Student: The target is a SnoaL-like domain-containing protein from Mesorhizobium.

Target sequence: MTHELVIDIAANDLSRQTAEIMRRFNDVFQRHDPTALAELVAEDCVIENTVPAPDGARHAGKAACVALWSAIATQPGTRFDIEETFVAGDRATIRWRYFMADGNSLRGVNLMRVAGGRIVEAMGYVKG

Starting minibinder: VSEERWYAVRKDGGEVIPDERGRASLRWGDPDYVVMVARDEREALEYARAAVAFLRALRERAQ

Structure prediction before any mutation:
């Protein structure tokens, strides 16, 4: 059972849509089931990932983004604790802790943007 | 041939399994594989290499 906190500052249709997209996105990782990614990710989606320094690896286009997130979601012995999902309009931040199979963890944040009901941007940062 | 399908790719690059009759889904949760959607085997291998590099770099950052 997840203990995800979702904060929705504005109760309007756009923020509600963004929150639902974020819930489904987080569920991919919570359930280790990437099948929803194909409908959640826009054709022009871009990821600026958390590593390597200084800018993180860039993944451009739906196929590349879905591939990366699918690979992460299906790694055995891992989990995300979602500390908070904050939503305002077409943007969200997801604060998380990622536990690796070896027991190490790190904390980070994704800056998310949606358009047309799909994720178009995810910028990832981890604590240094 | 350009249509998307699921692939399971061994992390060392030695095996690329298209999801024919559920073959790729048998590798979900297998620590030696990454699973993703791609248009063909070449693309699947390319995406797998990128994913493996990321997973390695992230683990190194956590140490």
């Amino acid at each position: 059972m997840t203990h995800e906190l979702v904060i929705d500052i504005a109760a309007n249709d756009l923020s509600r849509q963004t929150a639902e997209i974020m819930r489904r996105f987080n569920d991919v990782f919570q359930r280790h089931d990437p099948t929803a990614l194909a409908e959640l990710v826009a054709e022009d989606c871009v990821i600026e990932n958390t590593v390597p320094a200084p800018d993180g690896a860039r993944h451009a286009g739906k196929a590349a983004c879905v591939a990366l997130w699918s690979a992460i979601a299906t790694q055995p012995g891992t989990r995300f604790d979602i500390e908070e999902t904050f939503v305002a309009g077409d943007r969200a931040t997801i604060r998380w802790r990622y536990f690796m199979a070896d027991g190490n963890s790190l904390r980070g944040v994704n800056l998310m943007r949606v358009a047309g009901g799909r994720i178009v941007e995810a910028m990832g940062y981890v604590k240094g | 041939v350009s249509e998307e399908r699921w692939y399971a790719v061994r992390k060392d690059g030695g095996e690329v399994i298209p999801d024919e009759r559920g073959r790729a889904s048998l590798r979900w949760g297998d620590p030696d594989y990454v699973v993703m959607v791609a248009r063909d085997e070449r693309e699947a291998l390319e995406y797998a290499r990128a994913a493996v590099a990321f997973l390695r770099a992230l683990r190194e950052r956590a140490q």

Tutor: All structures and binding changes here are computed predictions, not measurements.

Student: Do the binder mutations D30R, A51E and Q63N make it less effective at binding?

Tutor: Yes, far less, by prediction. No reliable bound arrangement emerges, so the start remains the working design. The binder's small Ala51 lies beside target Leu68 and Ala71, where a charged glutamate may fit poorly, but the three mutations cannot be separated.

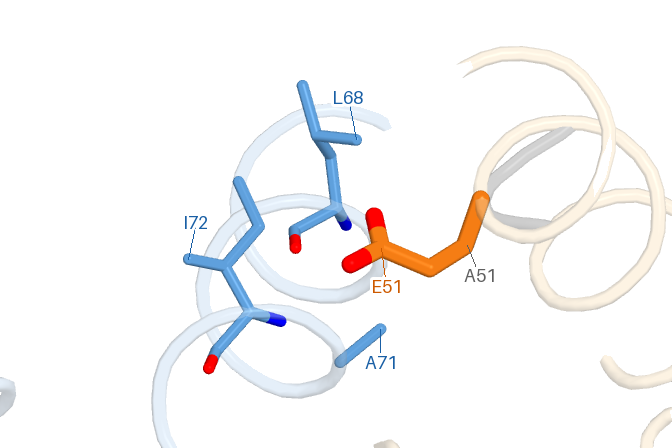
A51E near target Leu68, Ala71 and Ile72, with the variant laid onto the earlier pose (old side chain gray, new orange, target blue). These views use one predicted model apiece and draw its polar contacts as dashes; only those that persist from model to model count as bonds in the text.

Student: How do K11R and Y47M alter the interaction?

Tutor: The predicted interaction is greatly diminished, and the binder cannot be placed with confidence. In the working design, its Lys11 hydrogen-bonds to target Gln75, while its Tyr47 covers target Ala63, Ala64 and Ala67. Disturbing either could matter.

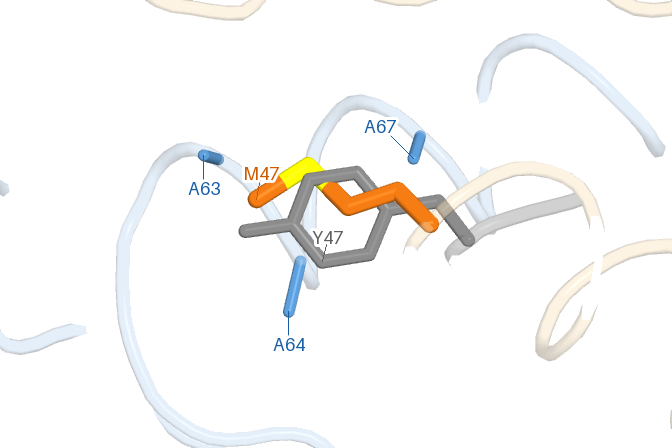
Y47M beside target Ala63, Ala64 and Ala67.

Student: Do E20D and Y47N improve the fit to the target?

Tutor: Yes, predicted binding improves, and both enter the working design. Binder position 20 makes no lasting contact either way. The smaller Asn47 keeps target Ala64 and Ala67, while binder Glu43 takes over Ala63 and binder Val35 gains target Thr74. Less bulk may help the binder settle against this helix.

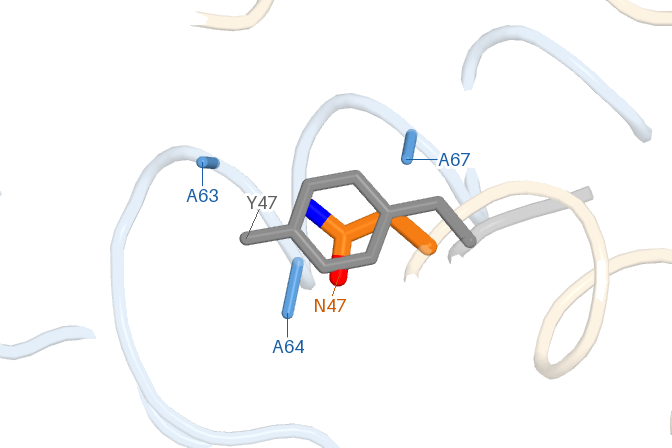
Y47N beside target Ala63, Ala64 and Ala67.

Student: How does a candidate with D30N, A57Y and Q63M compare with the working design?

Tutor: It probably underperforms by a wide margin. Binder Tyr57 keeps alanine's contact with target Val51 and adds Pro52, while the other new residues make no steady contact. These contacts don't explain the drop.

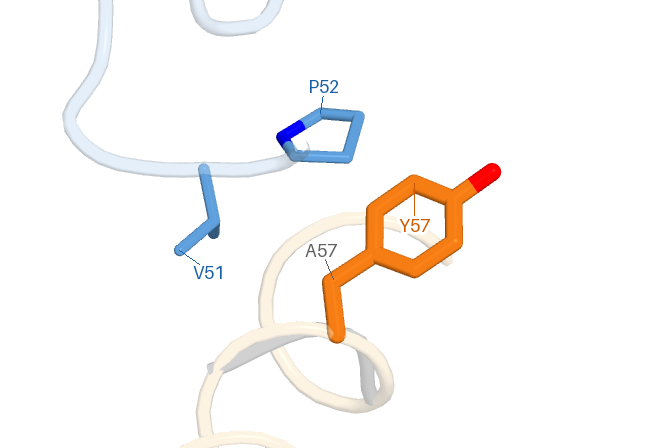
A57Y beside target Val51 and Pro52.

Student: Do G29E, M36V and A51V weaken binding?

Tutor: Yes, severely in the model, which finds no convincing complex. Binder Met36 had rested against target Ala67, with binder Ala51 grazing the same helix. Branched valines might fit differently there, but the cause is unresolved.

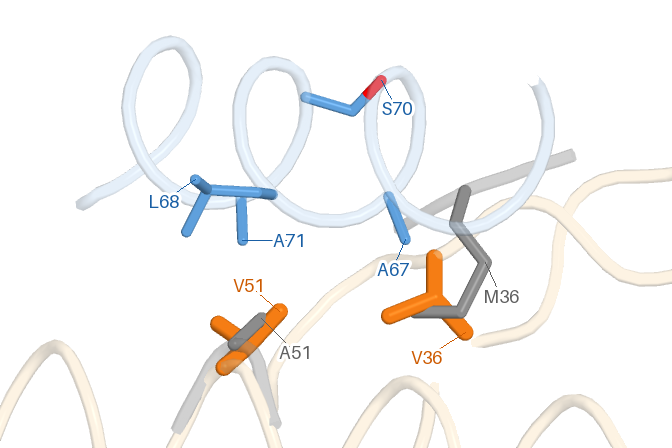
A51V and M36V near target Ala67, Leu68, Ser70 and Ala71.

Student: What do M36H and N47E do to the interaction?

Tutor: It is expected to weaken sharply. Binder His36 adds target Val66 to Ala67, and binder Glu47 trades Ala67 for Ala63. Binder Trp6 also loses target Pro34. A polar ring and a charge may be poor partners for this nonpolar patch.

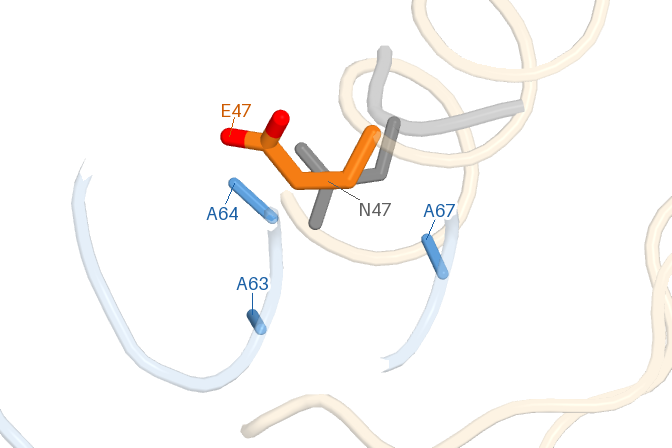
N47E beside target Ala63, Ala64 and Ala67.

Student: Do K11Q and F54Y improve complementarity?

Tutor: No, predicted binding worsens. Binder Tyr54 keeps phenylalanine's packing and adds hydrogen bonds to target Asn49 and Thr50, but binder Gln11 loses lysine's bond to target Gln75. That loss may outweigh the gains.

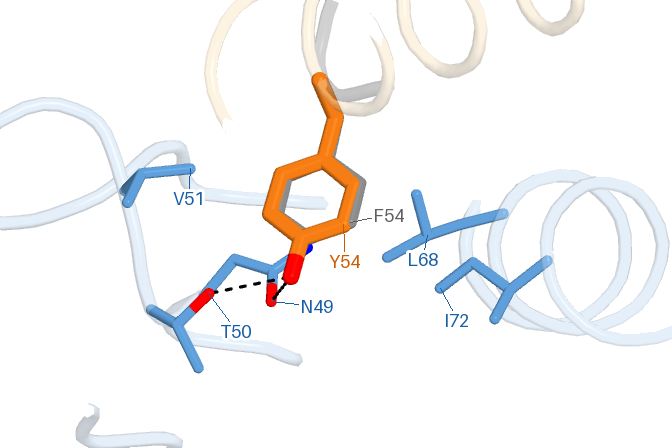
F54Y among target Asn49, Thr50, Val51, Leu68 and Ile72.

Student: How do N47I, A51V and L58M fare against the working design?

Tutor: They probably fall far short. Binder Val51 sits more snugly against target Leu68 and Ala71, but Ile47 gives up target Ala64 and Met58 gives up target Met100. Binder Trp6 also leaves target Pro34 and Thr35, suggesting a cost spread across the interface.

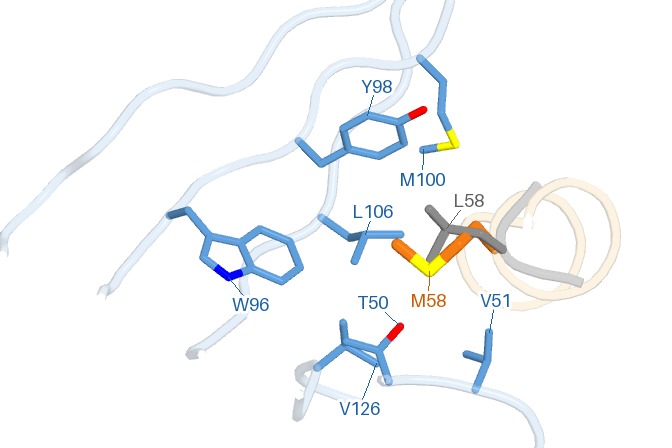
L58M near target Val51, Tyr98, Met100 and Leu106.

Student: Do N47H, A50H and L58W make the binder less effective?

Tutor: Yes, predicted binding is much poorer. Binder Trp58 exchanges target Val51 and Met100 for Phe80, Trp96 and a hydrogen bond to Thr50. Binder His47 reaches target Ala63 as binder Glu43 loses it, and His50 only brushes target His59. The histidines could be masking a useful tryptophan, but this candidate cannot tell us.

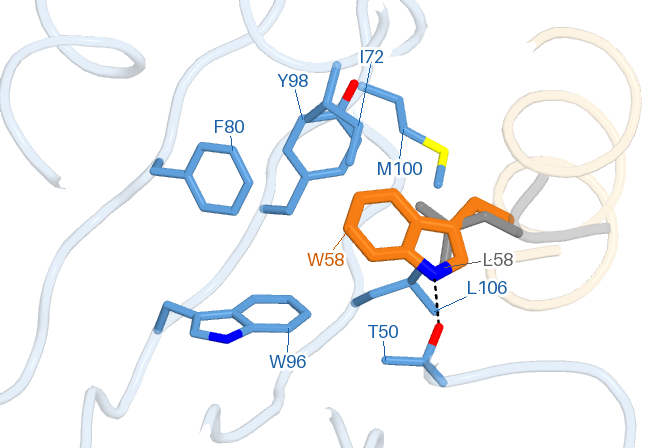
L58W among target Thr50, Phe80, Trp96, Tyr98 and Leu106.

Student: How do K11I and N47I change the interaction?

Tutor: It is greatly diminished in the prediction, with no dependable placement of the binder. An isoleucine side chain cannot replace Lys11's hydrogen bond to target Gln75, though N47I may also contribute.

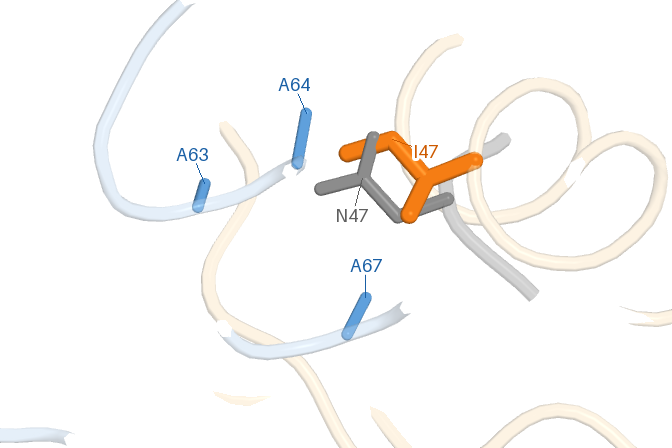
N47I beside target Ala63, Ala64 and Ala67.

Student: Do W28R, G29D and V37P give a better fit?

Tutor: Yes, computed binding improves, and all three join the working design. Where binder Trp28 lay against target Pro34 and Thr35, Arg28 hydrogen-bonds to the target's His32 backbone and touches Thr74. Binder Pro37 moves from target Val66 to Ala67, while Asp29 only skims target Pro76. Binder Tyr33 and Val35 gain backbone hydrogen bonds to target Gln75 and Thr74, so a better-seated strand may explain the gain.

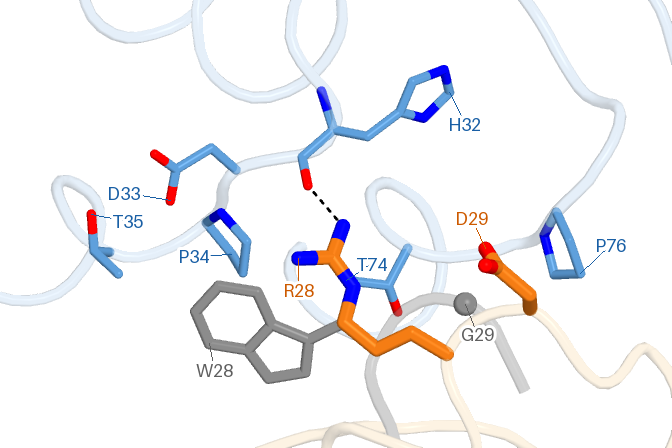
W28R and G29D near target His32, Pro34, Thr35, Thr74 and Pro76.

Student: How does a candidate with P37V and A50P compare?

Tutor: It probably underperforms the working design. Binder Val37 returns to target Val66, and the bonds from binder Arg28 to target His32 and binder Tyr33 to target Gln75 vanish. Pro50 hardly engages the target and may strain its own helix.

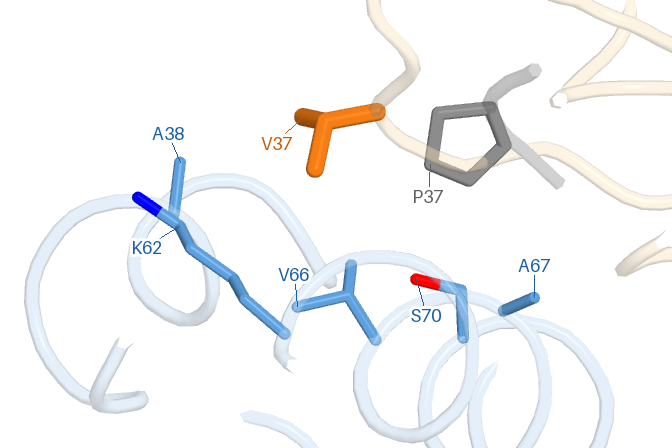
P37V near target Lys62, Val66, Ala67 and Ser70.

Student: Do R21D and P37V reduce binding?

Tutor: Yes, by prediction. Binder position 21 has no stable contact, and the same hydrogen bonds disappear, although binder Arg28 finds a salt bridge to target Asp33. The repeated pattern suggests that proline's rigidity helps position the strand.

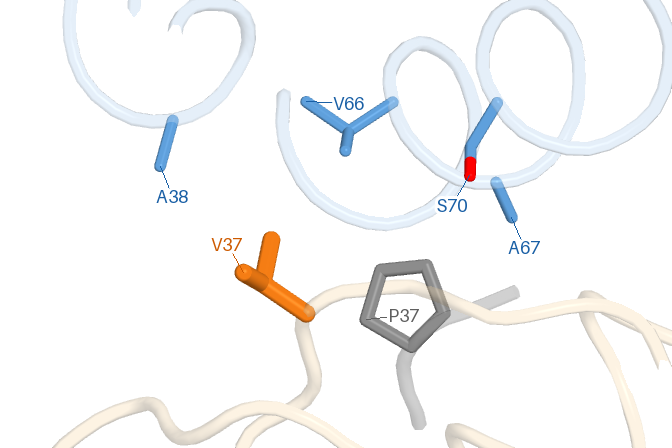
P37V near target Ala38, Val66, Ala67 and Ser70.

Student: How do F54Q and L58W alter the interaction?

Tutor: The predicted interaction is enhanced, and both are carried forward. Binder Gln54 gives up target Leu68 but hydrogen-bonds to Asn49. Binder Trp58 keeps leucine's contacts with target Tyr98 and Leu106, adds Phe80, Trp96 and Val126, and hydrogen-bonds to Thr50. Its large ring and NH group seem suited to this aromatic pocket. Since L58W also appeared in a much poorer candidate, its value probably depends on the accompanying residues.

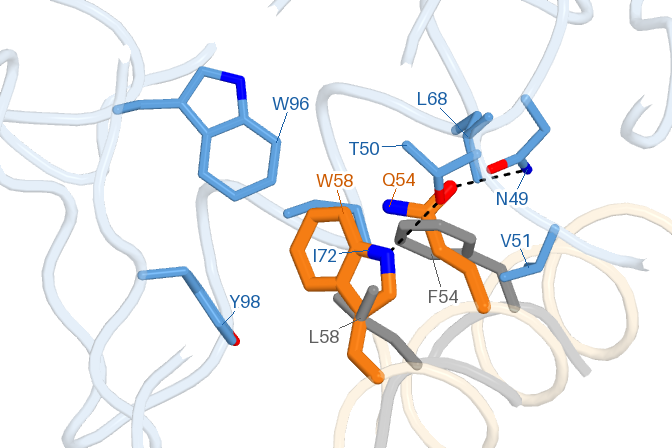
L58W and F54Q among target Asn49, Thr50, Val51, Trp96 and Tyr98.

Student: Do D30E and A62H improve complementarity?

Tutor: No, modelled binding worsens greatly. Binder His62 touches target Met100 as alanine did, and Glu30 grazes target Thr74 instead of Pro76. The whole binder shifts, however, pulling its Trp6 off target Pro34 and Ser70 and breaking its Arg28 bond to target His32. Either larger side chain might be responsible.

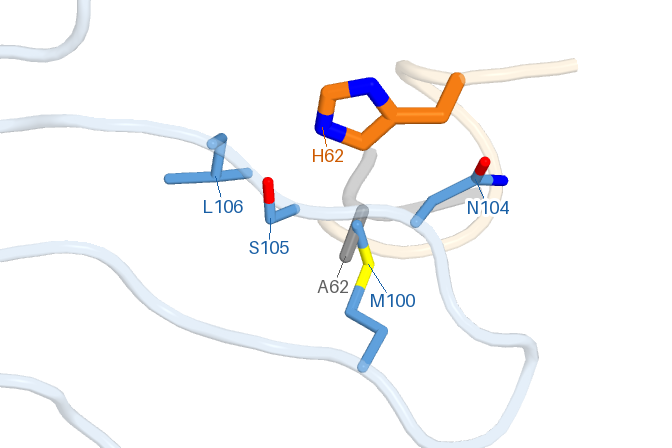
A62H near target Met100, Asn104 and Leu106, with the old binder laid onto the new pose.

Student: How do K11N, R28E and N47L measure up?

Tutor: They probably do far worse than the working design. Binder Leu47 spreads from target Ala67 onto Ala63 and Ala64, but Asn11 loses the bond to target Gln75 and Glu28 the bond to target His32. Asparagine may be too short, and glutamate lacks arginine's hydrogen-bond donors.

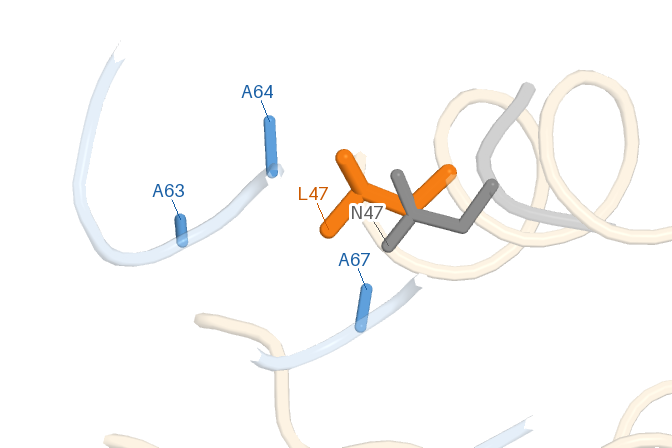
N47L beside target Ala63, Ala64 and Ala67.

Student: Do Q54F and A62L make the binder less effective?

Tutor: Yes, much less, according to the model. Binder Phe54 regains target Leu68, and Leu62 reaches beyond target Met100 to Asn104 and Leu106. Yet the hydrogen bond to target Asn49 goes, as do the strand's backbone bonds to target Thr74 and Gln75. Extra nonpolar contact apparently doesn't compensate.

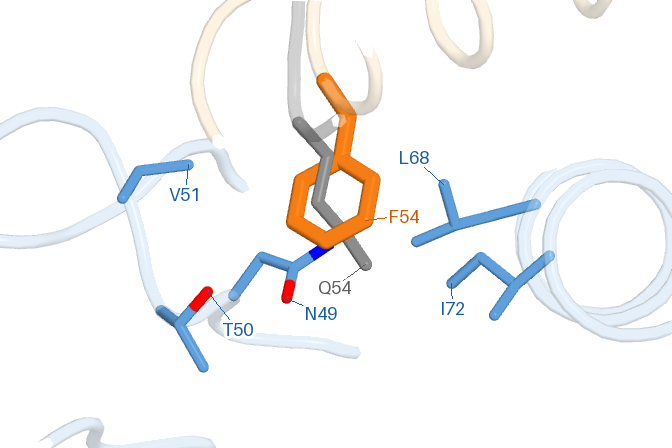
Q54F among target Asn49, Val51, Leu68 and Ile72.

Student: What effect do V35F and N47L have on the interaction?

Tutor: They leave the predicted interaction about the same, so the working design stays. Binder Phe35 leans on target Thr74, while its backbone bond switches from Thr74 to Ala71. Binder Leu47 again adds target Ala63 and Ala64. Leucine seems tolerable here, which points toward K11N or R28E in the earlier decline.

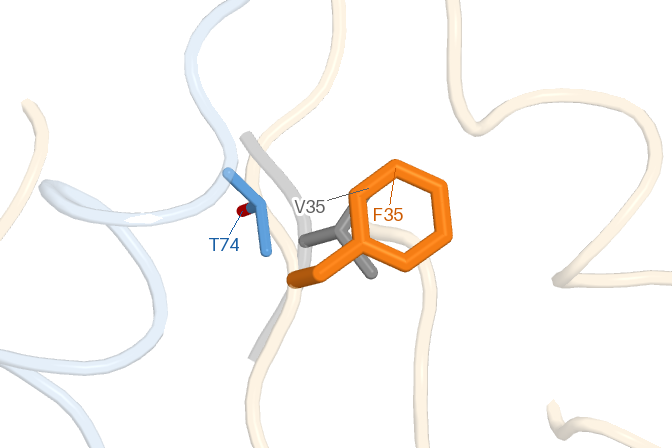
V35F beside target Thr74.

Student: Which design comes out best overall?

Tutor: The one carrying E20D, W28R, G29D, V37P, Y47N, F54Q and L58W. It is predicted to bind far better than the start, with a confidently modelled interface.

Final sequence: VSEERWYAVRKDGGEVIPDDRGRASLRRDDPDYVVMPARDEREALENARAAVAQLRAWRERAQ

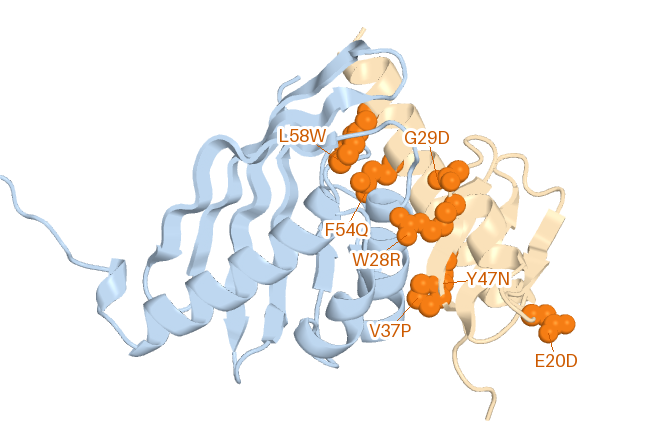
The final complex, with the target pale blue, the binder pale orange and side chains that differ from the start as orange spheres.

Student: What does this target want from a binder?

Tutor: Because the mutations came in groups, individual preferences are inferences. On the binder's long helix, the predictions favor a large aromatic, Trp58, against target Phe80, Trp96 and Tyr98, paired with polar Gln54 bonding to target Asn49. They favor a compact, neutral residue such as asparagine at 47, facing target Ala67, and small alanines at 50, 51, 57 and 62.

Elsewhere, they favor long hydrogen-bond donors, binder Lys11 and Arg28, reaching target Gln75 and His32. They also favor binder Trp6 against target Pro34, and proline at 37, with its strand bonded to target Thr74 and Gln75. They discourage replacing those donors or the proline, placing glutamate against the target's alanine-rich helix, and adding bulk at the expense of the strand's hydrogen bonds.